# Mutating a minibinder against bacterial dephospho-CoA kinase

The target was bacterial dephospho-CoA kinase: MSNNLRRLIGITGGIATGKSTVSQYLADTYKLPILDADLYAREAVQTNSPILFNIFKRYGDRVQLPDGSLNRKQLGEIIFNNLEEKNWLESQIHPYVRERFQSEIERTDARTIALVIPLLFEAKMTDLITEIWLIYCSFQEQIRRLIERDKLSKEQAIARIQSQIPIEEKVAWADVILDNSSTLENLFRQIDDAFCQSTNLK

The starting minibinder was: MSEIDFEELEREAFRQLERLGLFGIFEAIFDDPVKLAVANKVEARYGVSLEEAERRYEEWRRRNGSGYSRRRR

Computed backbone of the complex, before any changes:
Amino acid sequence: MSNNLRRLIGITGGIATGKSTVSQYLADTYKLPILDADLYAREAVQTNSPILFNIFKRYGDRVQLPDGSLNRKQLGEIIFNNLEEKNWLESQIHPYVRERFQSEIERTDARTIALVIPLLFEAKMTDLITEIWLIYCSFQEQIRRLIERDKLSKEQAIARIQSQIPIEEKVAWADVILDNSSTLENLFRQIDDAFCQSTNLK
Amino acid sequence: MSEIDFEELEREAFRQLERLGLFGIFEAIFDDPVKLAVANKVEARYGVSLEEAERRYEEWRRRNGSGYSRRRR
């Protein structure tokens, strides 16, 4: 019953598009459970995790602190200077994040669940969800937000935006597009329409 | 002894992290990947320990209002 009738909303979007604003509104207004890919990524490298064991096996004592936890500074030195090692670490973490989503979906009894997955398409996690919500804002607005909130130069903001899969490709894959280029009131109206419209089309 | 140009190192760190695809899920793992990238560059170029490089970068960032925030993802 619950899995066959579940509505699994995947929330994704480029940098500075407002994913947390959308997820918070869904939690507050519709009381949805919110599952977060970033939380599971942090879990993946916590003390005693199977992935942490694999990290220690690969890199040795240099990435281990005396208390058995991950030396994140030393891991960063390896990852930031070596694409092959970055790819290996991703190959460890992405399957763990996927499994954590699957187990939390099974454990959660709500009919509708929101999953926040910033890299939904890049990590190939679309099979976890039934409905893709892409948060969009204009190139100019992304730049403005990165400059104002993250203290980036204009050139830095442009580089950040251009490092992701182009928004035009993601638009073609999304079921719902939320435009966050204007006011919060307009964004919230679009959320309400998207959430309630799917219910109306039963 | 050369004065450390943290503004330029910060720009380099942003470029490096983006070309390697290290923003996104890795921001969750590394708490402050820009700081780590800047500190690595300072250690390599100036011989300052990673701990001291981070401390100096954090101080510079605080004074200049510049920086990256993980909470804005």

All structures and binding effects described here were computed, and none were measured.

## The binder's helix 1 and C-terminal tail

The first step put lysine in place of Arg15, a helix 1 residue with no stable contact with the target. The Lys15 variant probably bound as strongly as the start, going by the prediction. Lysine kept the positive charge and found no partner either, so the starting design remained the current lead.

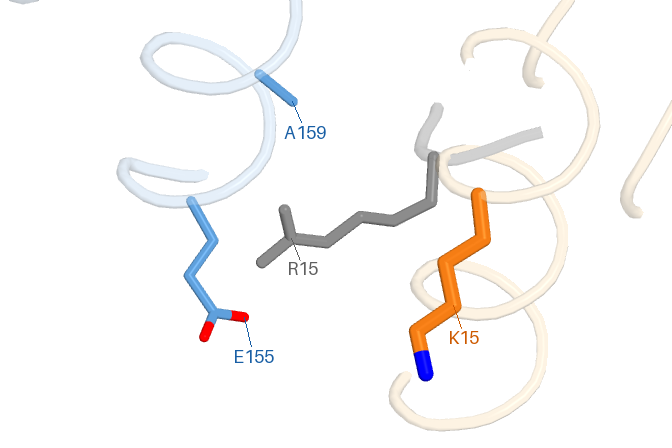
Lysine in place of Arg15 near target Glu155 and Ala159, with the old side chain gray, the new one orange and target residues blue. Each close-up shows one of several predicted models, with close polar atoms joined by dashes; the description keeps to bonds found in a majority of the models.

Next came glutamine in place of the binder's Arg72, a tail residue that formed a salt bridge with target Asp150. The Gln72 variant showed essentially unchanged predicted binding and was not kept. Glutamine lost the bridge and made nothing in its place, suggesting that this ion pair near the chain's end was worth little.

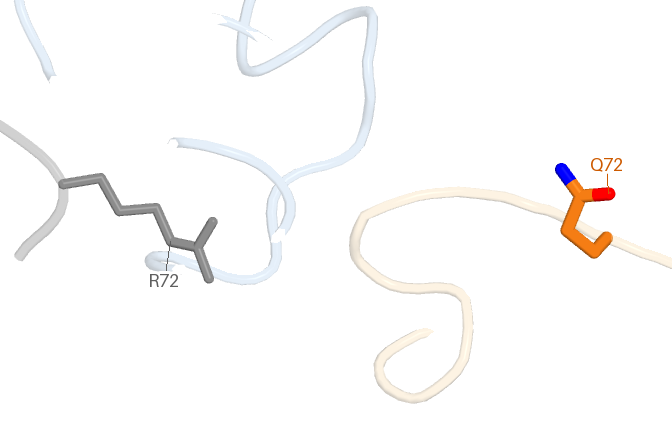
Glutamine in place of binder Arg72, with the old binder overlaid on the new pose.

Back on helix 1, leucine went in place of Glu18, which had hydrogen-bonded to the backbone of target Arg160 and rested against that residue and Ser163. Against the target, the Leu18 form was predicted to perform better, and it became the current lead. Leucine lay against target Ala159 and Arg160, while binder Ile25 picked up target Ile93. An alanine and the hydrocarbon stem of an arginine likely suited leucine better than a carboxylate, which is costly to pull out of water.

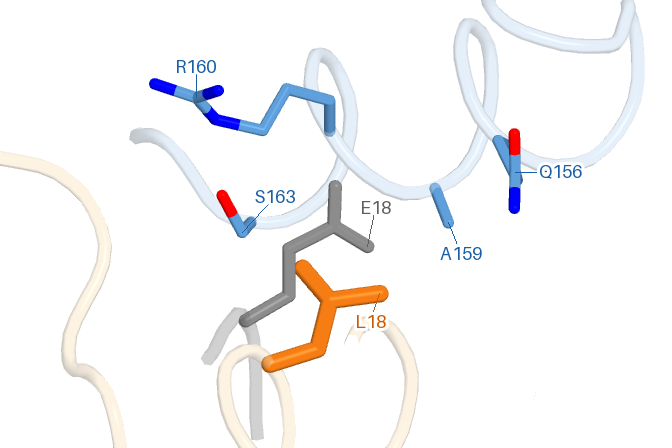
Leucine in place of Glu18, beside target Gln156, Ala159, Arg160 and Ser163.

## Around the target's Glu77 and Phe80

On binder helix 2, methionine was tried in place of Leu22, which touched target Phe80 and Lys86. Basically, the mutation moved predicted binding nowhere, and leucine stayed. Methionine kept both contacts and added target Ile79, while binder Ile25 and Phe26 reached target His94 and Ile93, respectively. The site seemed to accept either medium-sized hydrophobic residue, with no reward for the extra contacts.

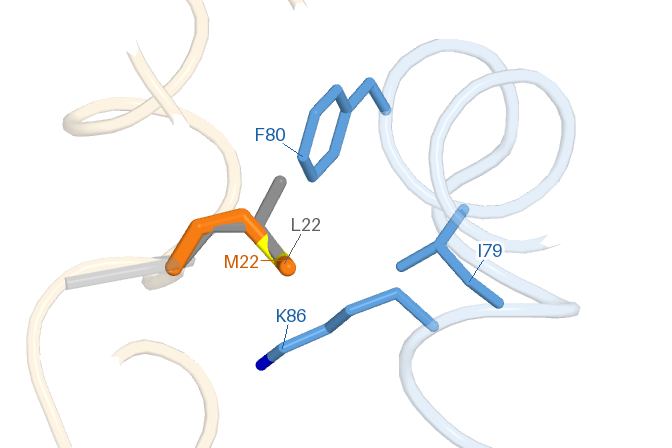
Methionine in place of Leu22, with target Ile79, Phe80 and Lys86.

The next step combined leucine in place of Phe23, glutamate in place of Asn40 and tyrosine in place of Glu43. Phe23, on helix 2, had leaned on target Arg160; on helix 3, Asn40 touched target Glu77 and Glu43 sat close to that like charge. The triple variant probably bound far less strongly than the current lead, according to the model, and was dropped. It could not be placed reliably on the target. A new carboxylate beside target Glu77 and the loss of an aromatic ring were both plausible causes, but no mutation could be singled out.

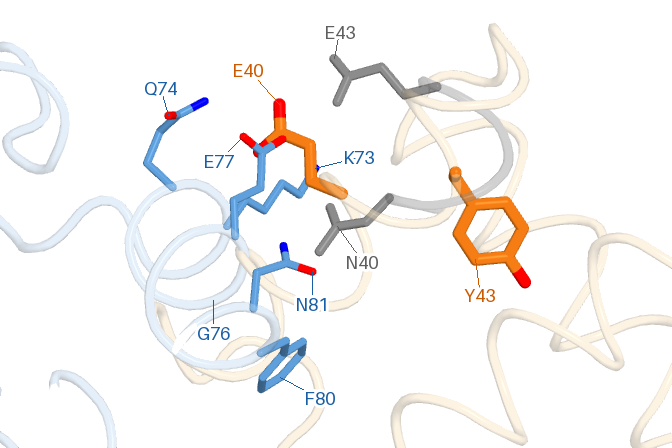
Glutamate in place of Asn40 and tyrosine in place of Glu43, overlaid on the earlier pose near target Lys73, Glu77, Phe80 and Asn81.

Leucine was then tried in place of Asn40, the neighbour of target Glu77. The Leu40 variant showed better computed binding and became the current lead. It still touched the same glutamate, so the contacts alone did not explain the gain. Possibly leucine covered the nonpolar part of that side chain better than a small amide had.

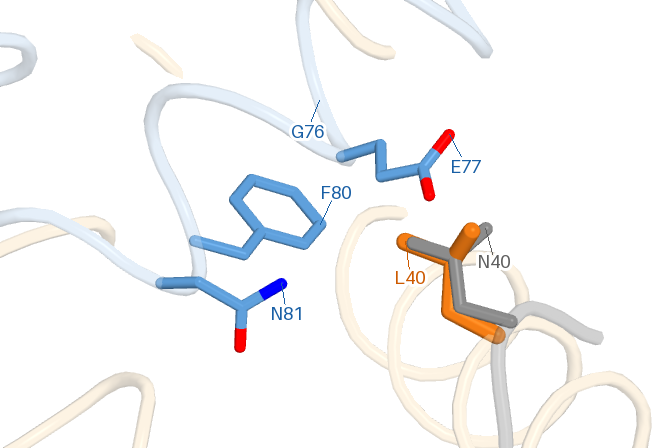
Leucine in place of Asn40, near target Gly76, Glu77, Phe80 and Asn81.

In the loop after helix 2, leucine went in place of Phe30, whose ring spanned target Arg72, Leu75, Gly76, Ile79 and Phe80. Against the target, the Leu30 form performed worse than the current lead in the prediction and was set aside. Leucine reached only Gly76 and Phe80 of that patch. Binder Leu40 gained target Phe80, but binder Leu20 lost target Leu83. The smaller, branched side chain apparently could not cover the surface as a flat ring did.

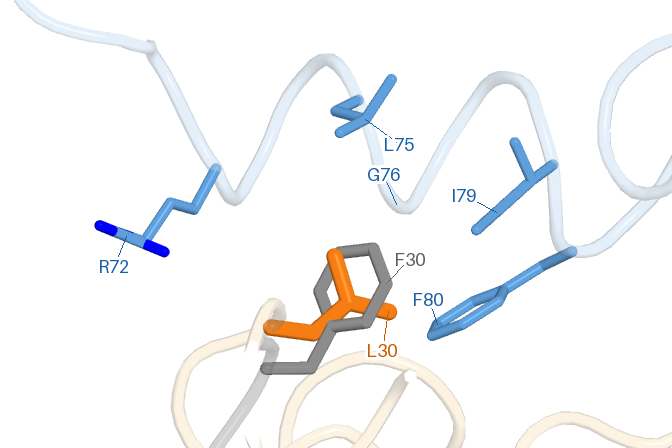
Leucine in place of Phe30, facing target Arg72, Leu75, Gly76, Ile79 and Phe80.

Serine followed in place of Phe26, a helix 2 residue nestled against target Ile79, Lys86, Leu89 and Glu90. Basically, serine pushed predicted binding downward, so phenylalanine stayed. Ser26 touched only target Glu90, hydrogen-bonding through both backbone and side chain, and binder Ile25 gained target His94. The new hydrogen bonds likely could not repay the lost hydrophobic burial.

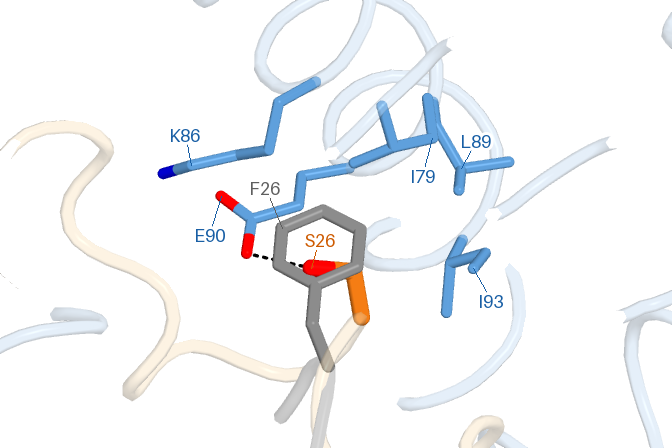
Serine in place of Phe26, with target Ile79, Lys86, Leu89, Glu90 and Ile93.

## The outskirts of the interface

On binder helix 3, glutamate went in place of Ala44, which had no lasting contact with the target. As modelled, the Glu44 variant probably bound as strongly as the current lead, and it was not kept. Glutamate engaged nothing either, and presumably lay too far away for its charge to matter.

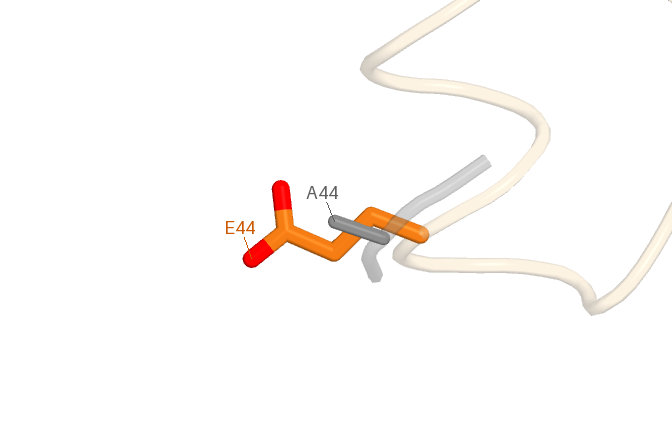
Glutamate in place of Ala44, with no target residue close enough to draw.

Position 15 came up again with glutamate in place of Arg15, still without a steady partner. The Glu15 variant showed better predicted binding and became the current lead. Glutamate made no stable contact itself, although neighbouring binder Phe14 gained target Leu152. Since lysine had changed nothing, the charge reversal may have acted through overall electrostatics or the seating of helix 1, but the contacts left the cause unclear.

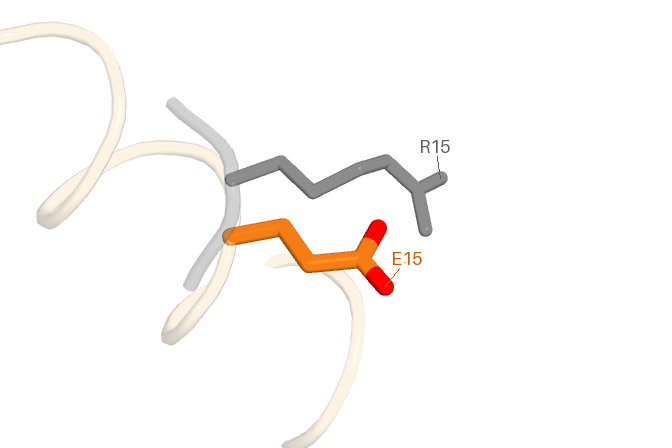
Glutamate in place of Arg15, with no target residue within drawing range.

Glutamate in place of Ala44 was then repeated on this new background, where the alanine still sat clear of the target. The Glu44 form was expected to perform on a par with the current lead, so alanine stayed. Once more the glutamate found no partner, consistent with a position outside the interface.

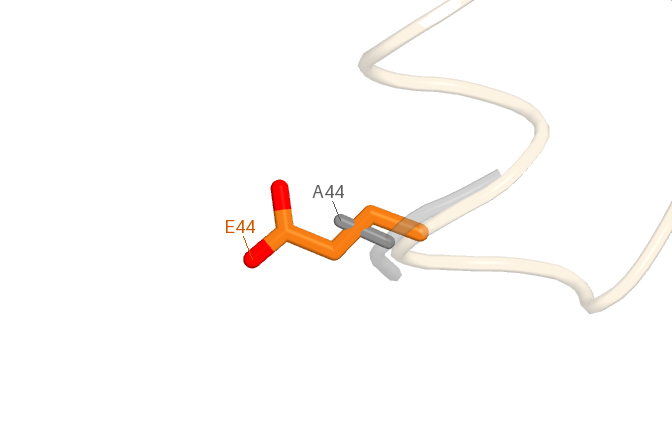
Glutamate in place of Ala44, again with no target residue near enough to show.

## Binder helix 2 and its neighbours

Glutamate next went in place of Gly24, which only grazed target Leu119 and Arg160. Basically, this pushed computed binding upward, and the variant became the current lead. Glu24 rested on target Leu119 and hydrogen-bonded to target Gln164, while binder Ile25 moved from target Ala41 to Ile79 and Leu89. Binder Gln16 traded a hydrogen bond to target Asn81 for packing against target Phe80, which binder Leu20 released. The side chain probably filled unused space, and replacing a flexible glycine may also have steadied the helix.

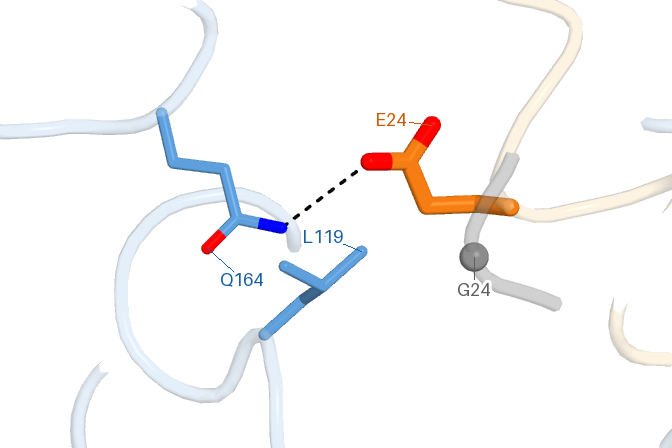
Glutamate in place of Gly24, with target Leu119 and Gln164.

Another combined step put arginine in place of Leu18, glutamate in place of Leu40 and phenylalanine in place of Tyr68. Leu18 had touched target Ala159 and Arg160, Leu40 target Glu77 and Phe80, and Tyr68, on helix 4, target Leu152. By prediction, this variant probably bound far less strongly than the current lead, and it was discarded. No trustworthy bound structure emerged. Two of the mutations put like charges beside target Arg160 and Glu77, so repulsion was a reasonable guess. Glu40 had also featured in the earlier triple variant, but was never tested alone.

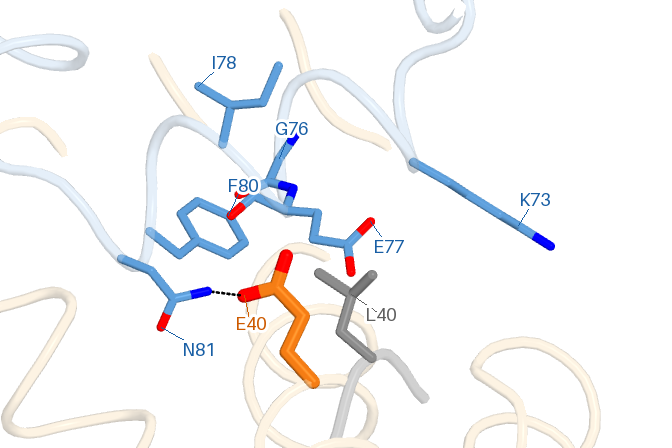
Glutamate in place of Leu40, among target Lys73, Gly76, Glu77, Phe80 and Asn81.

Arginine was then tried in place of Leu22, which by now contacted target Ile79, Phe80 and Lys86. The Arg22 variant showed poorer modelled binding and was not kept. Arginine lay against target Glu122 instead. Binder Ile25 exchanged target Ile79 and Leu89 for Glu90, and binder Phe26 lost target Gly76, while binder Gln16 and Leu20 regained target Asn81 and Phe80, respectively. Since methionine had been tolerated, the likely trouble was a positive charge on a greasy patch bordered by lysine.

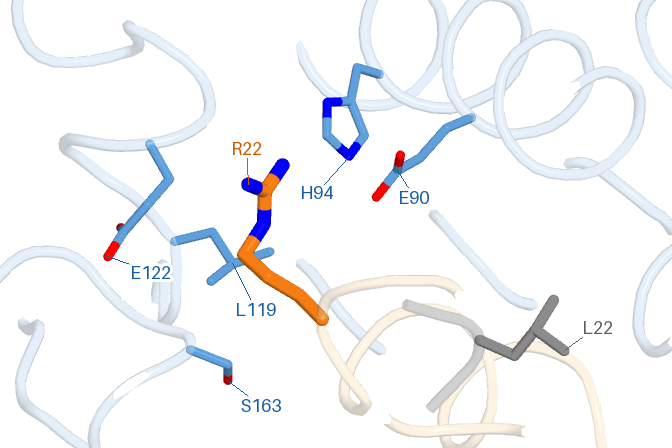
Arginine in place of Leu22, with the old binder overlaid on the new pose near target Glu90, His94, Leu119 and Glu122.

Further along helix 2, leucine went in place of Ala28, whose backbone hydrogen-bonded to target Arg42. Against the target, the Leu28 form was predicted to perform on a par with the current lead, and it was not carried forward. Leucine touched target Asp38 and Ala41, but the hydrogen bond disappeared and binder Ile29 lost target Val45. The gains and losses may simply have cancelled.

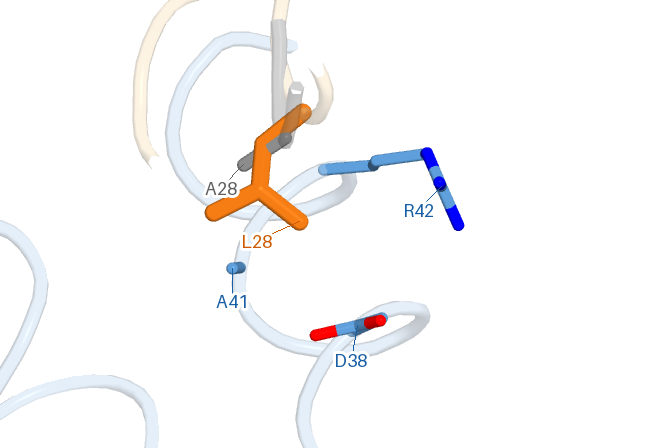
Leucine in place of Ala28, beside target Asp38, Ala41 and Arg42.

Leucine in place of Ala28 then returned alongside arginine in place of Gln16 and leucine in place of Ile29. Gln16 had rested on target Phe80 and hydrogen-bonded to its backbone. The backbones of Ala28 and Ile29 had bonded to target Arg42 and Arg72, respectively, and Ile29 also touched target Val45. Basically, the trio pushed predicted binding upward, and all three entered the current lead.

Arg16 kept glutamine's contacts. Leu28 lay against target Ala41 and Arg42, its backbone now bonding to target Arg72, and Leu29 added target Leu75 to isoleucine's contacts. Binder Phe30 gained target Lys73, while binder Ile25 lost target Ile93. The end of helix 2 may have fitted more snugly. Leu28 alone had been neutral, so the gain apparently needed at least one of the other mutations.

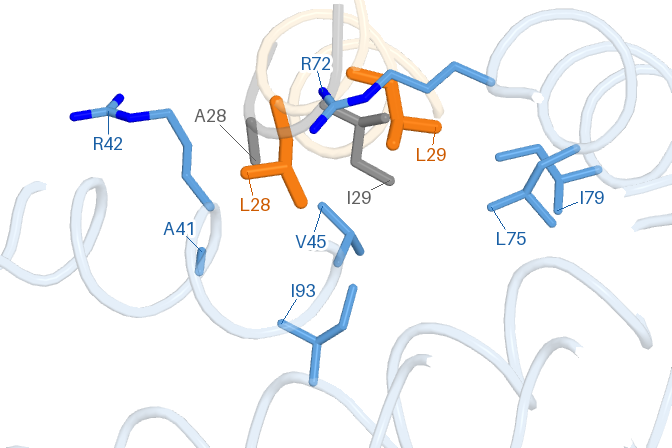
Leucines in place of Ala28 and Ile29, with target Ala41, Arg42, Val45, Arg72 and Leu75.

Phenylalanine was tried in place of Glu24, which at this point touched only target Leu119. The Phe24 variant probably bound as strongly as the current lead, as computed, so glutamate stayed. The ring kept that contact and added target Ala41, Ile93 and His94. That two such different residues did equally well hinted that the earlier gain came mostly from replacing glycine with a substantial side chain.

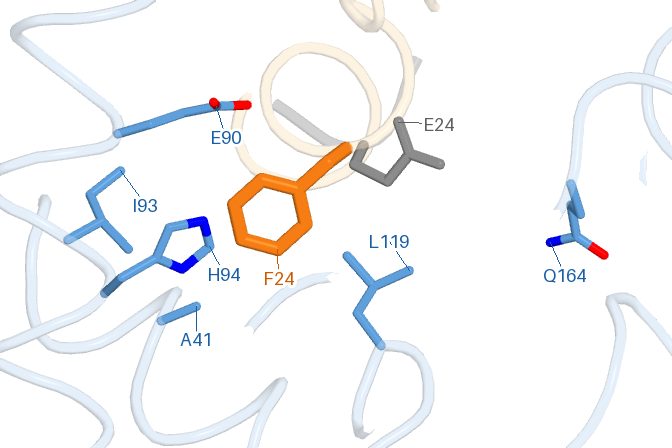
Phenylalanine in place of Glu24, among target Ala41, Ile93, His94, Leu119 and Gln164.

On helix 1, phenylalanine went in place of Arg16, which lay against target Phe80 and hydrogen-bonded to its backbone. The Phe16 variant showed far poorer predicted binding and was dropped. The ring still touched target Phe80, but the hydrogen bond was gone. Binder Phe30 also lost target Lys73, while binder Leu28 gained target Asp38. Glutamine and arginine side chains can both donate a hydrogen bond and phenylalanine cannot, which was the likeliest explanation.

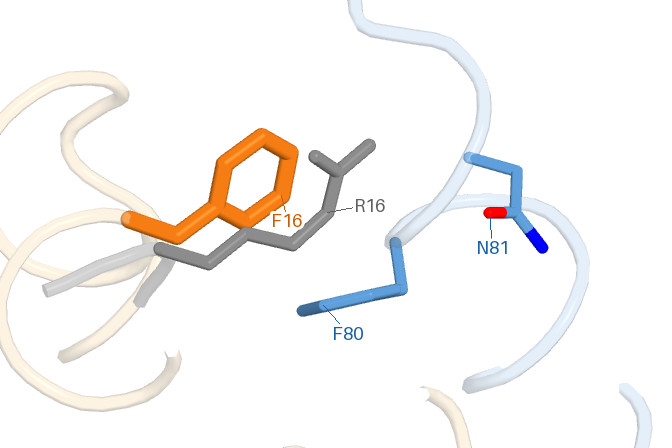
Phenylalanine in place of Arg16, next to target Phe80 and Asn81.

## The interface as a whole

The best design overall was: MSEIDFEELEREAFERLLRLGLFEIFELLFDDPVKLAVALKVEARYGVSLEEAERRYEEWRRRNGSGYSRRRR

It carried Glu15, Arg16, Leu18, Glu24, Leu28, Leu29 and Leu40, and was predicted to bind far better than the start, with a confidently modelled interface.

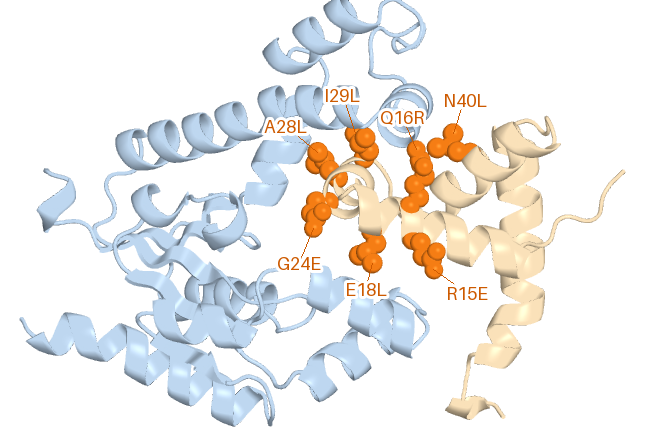
The final complex, with the target pale blue, the binder pale orange and side chains that differ from the start as orange spheres.

The predictions favored a hydrophobic centre covering the target's Gly76, Ile79 and Phe80. On the binder, that meant phenylalanine at 26 and 30, leucine or methionine at 22, and leucine at 40 beside target Glu77. At position 16 they favored a hydrogen-bond donor able to reach the backbone of target Phe80.

Around that centre, they preferred leucine at 18 against target Ala159 and Arg160, and a side chain at 24 reaching target Leu119, where glutamate and phenylalanine served alike. Leucines at 28 and 29 were favored as a package with Arg16. Glutamate at 15 helped for unclear reasons, while the mutations at binder positions 44 and 72 made little difference.

The predictions argued against shrinking the binder's Phe26 or Phe30, putting arginine at 22, or removing the donor at 16. Less certainly, because the evidence came from combined mutations, they also argued against new like charges facing target Glu77 or Arg160.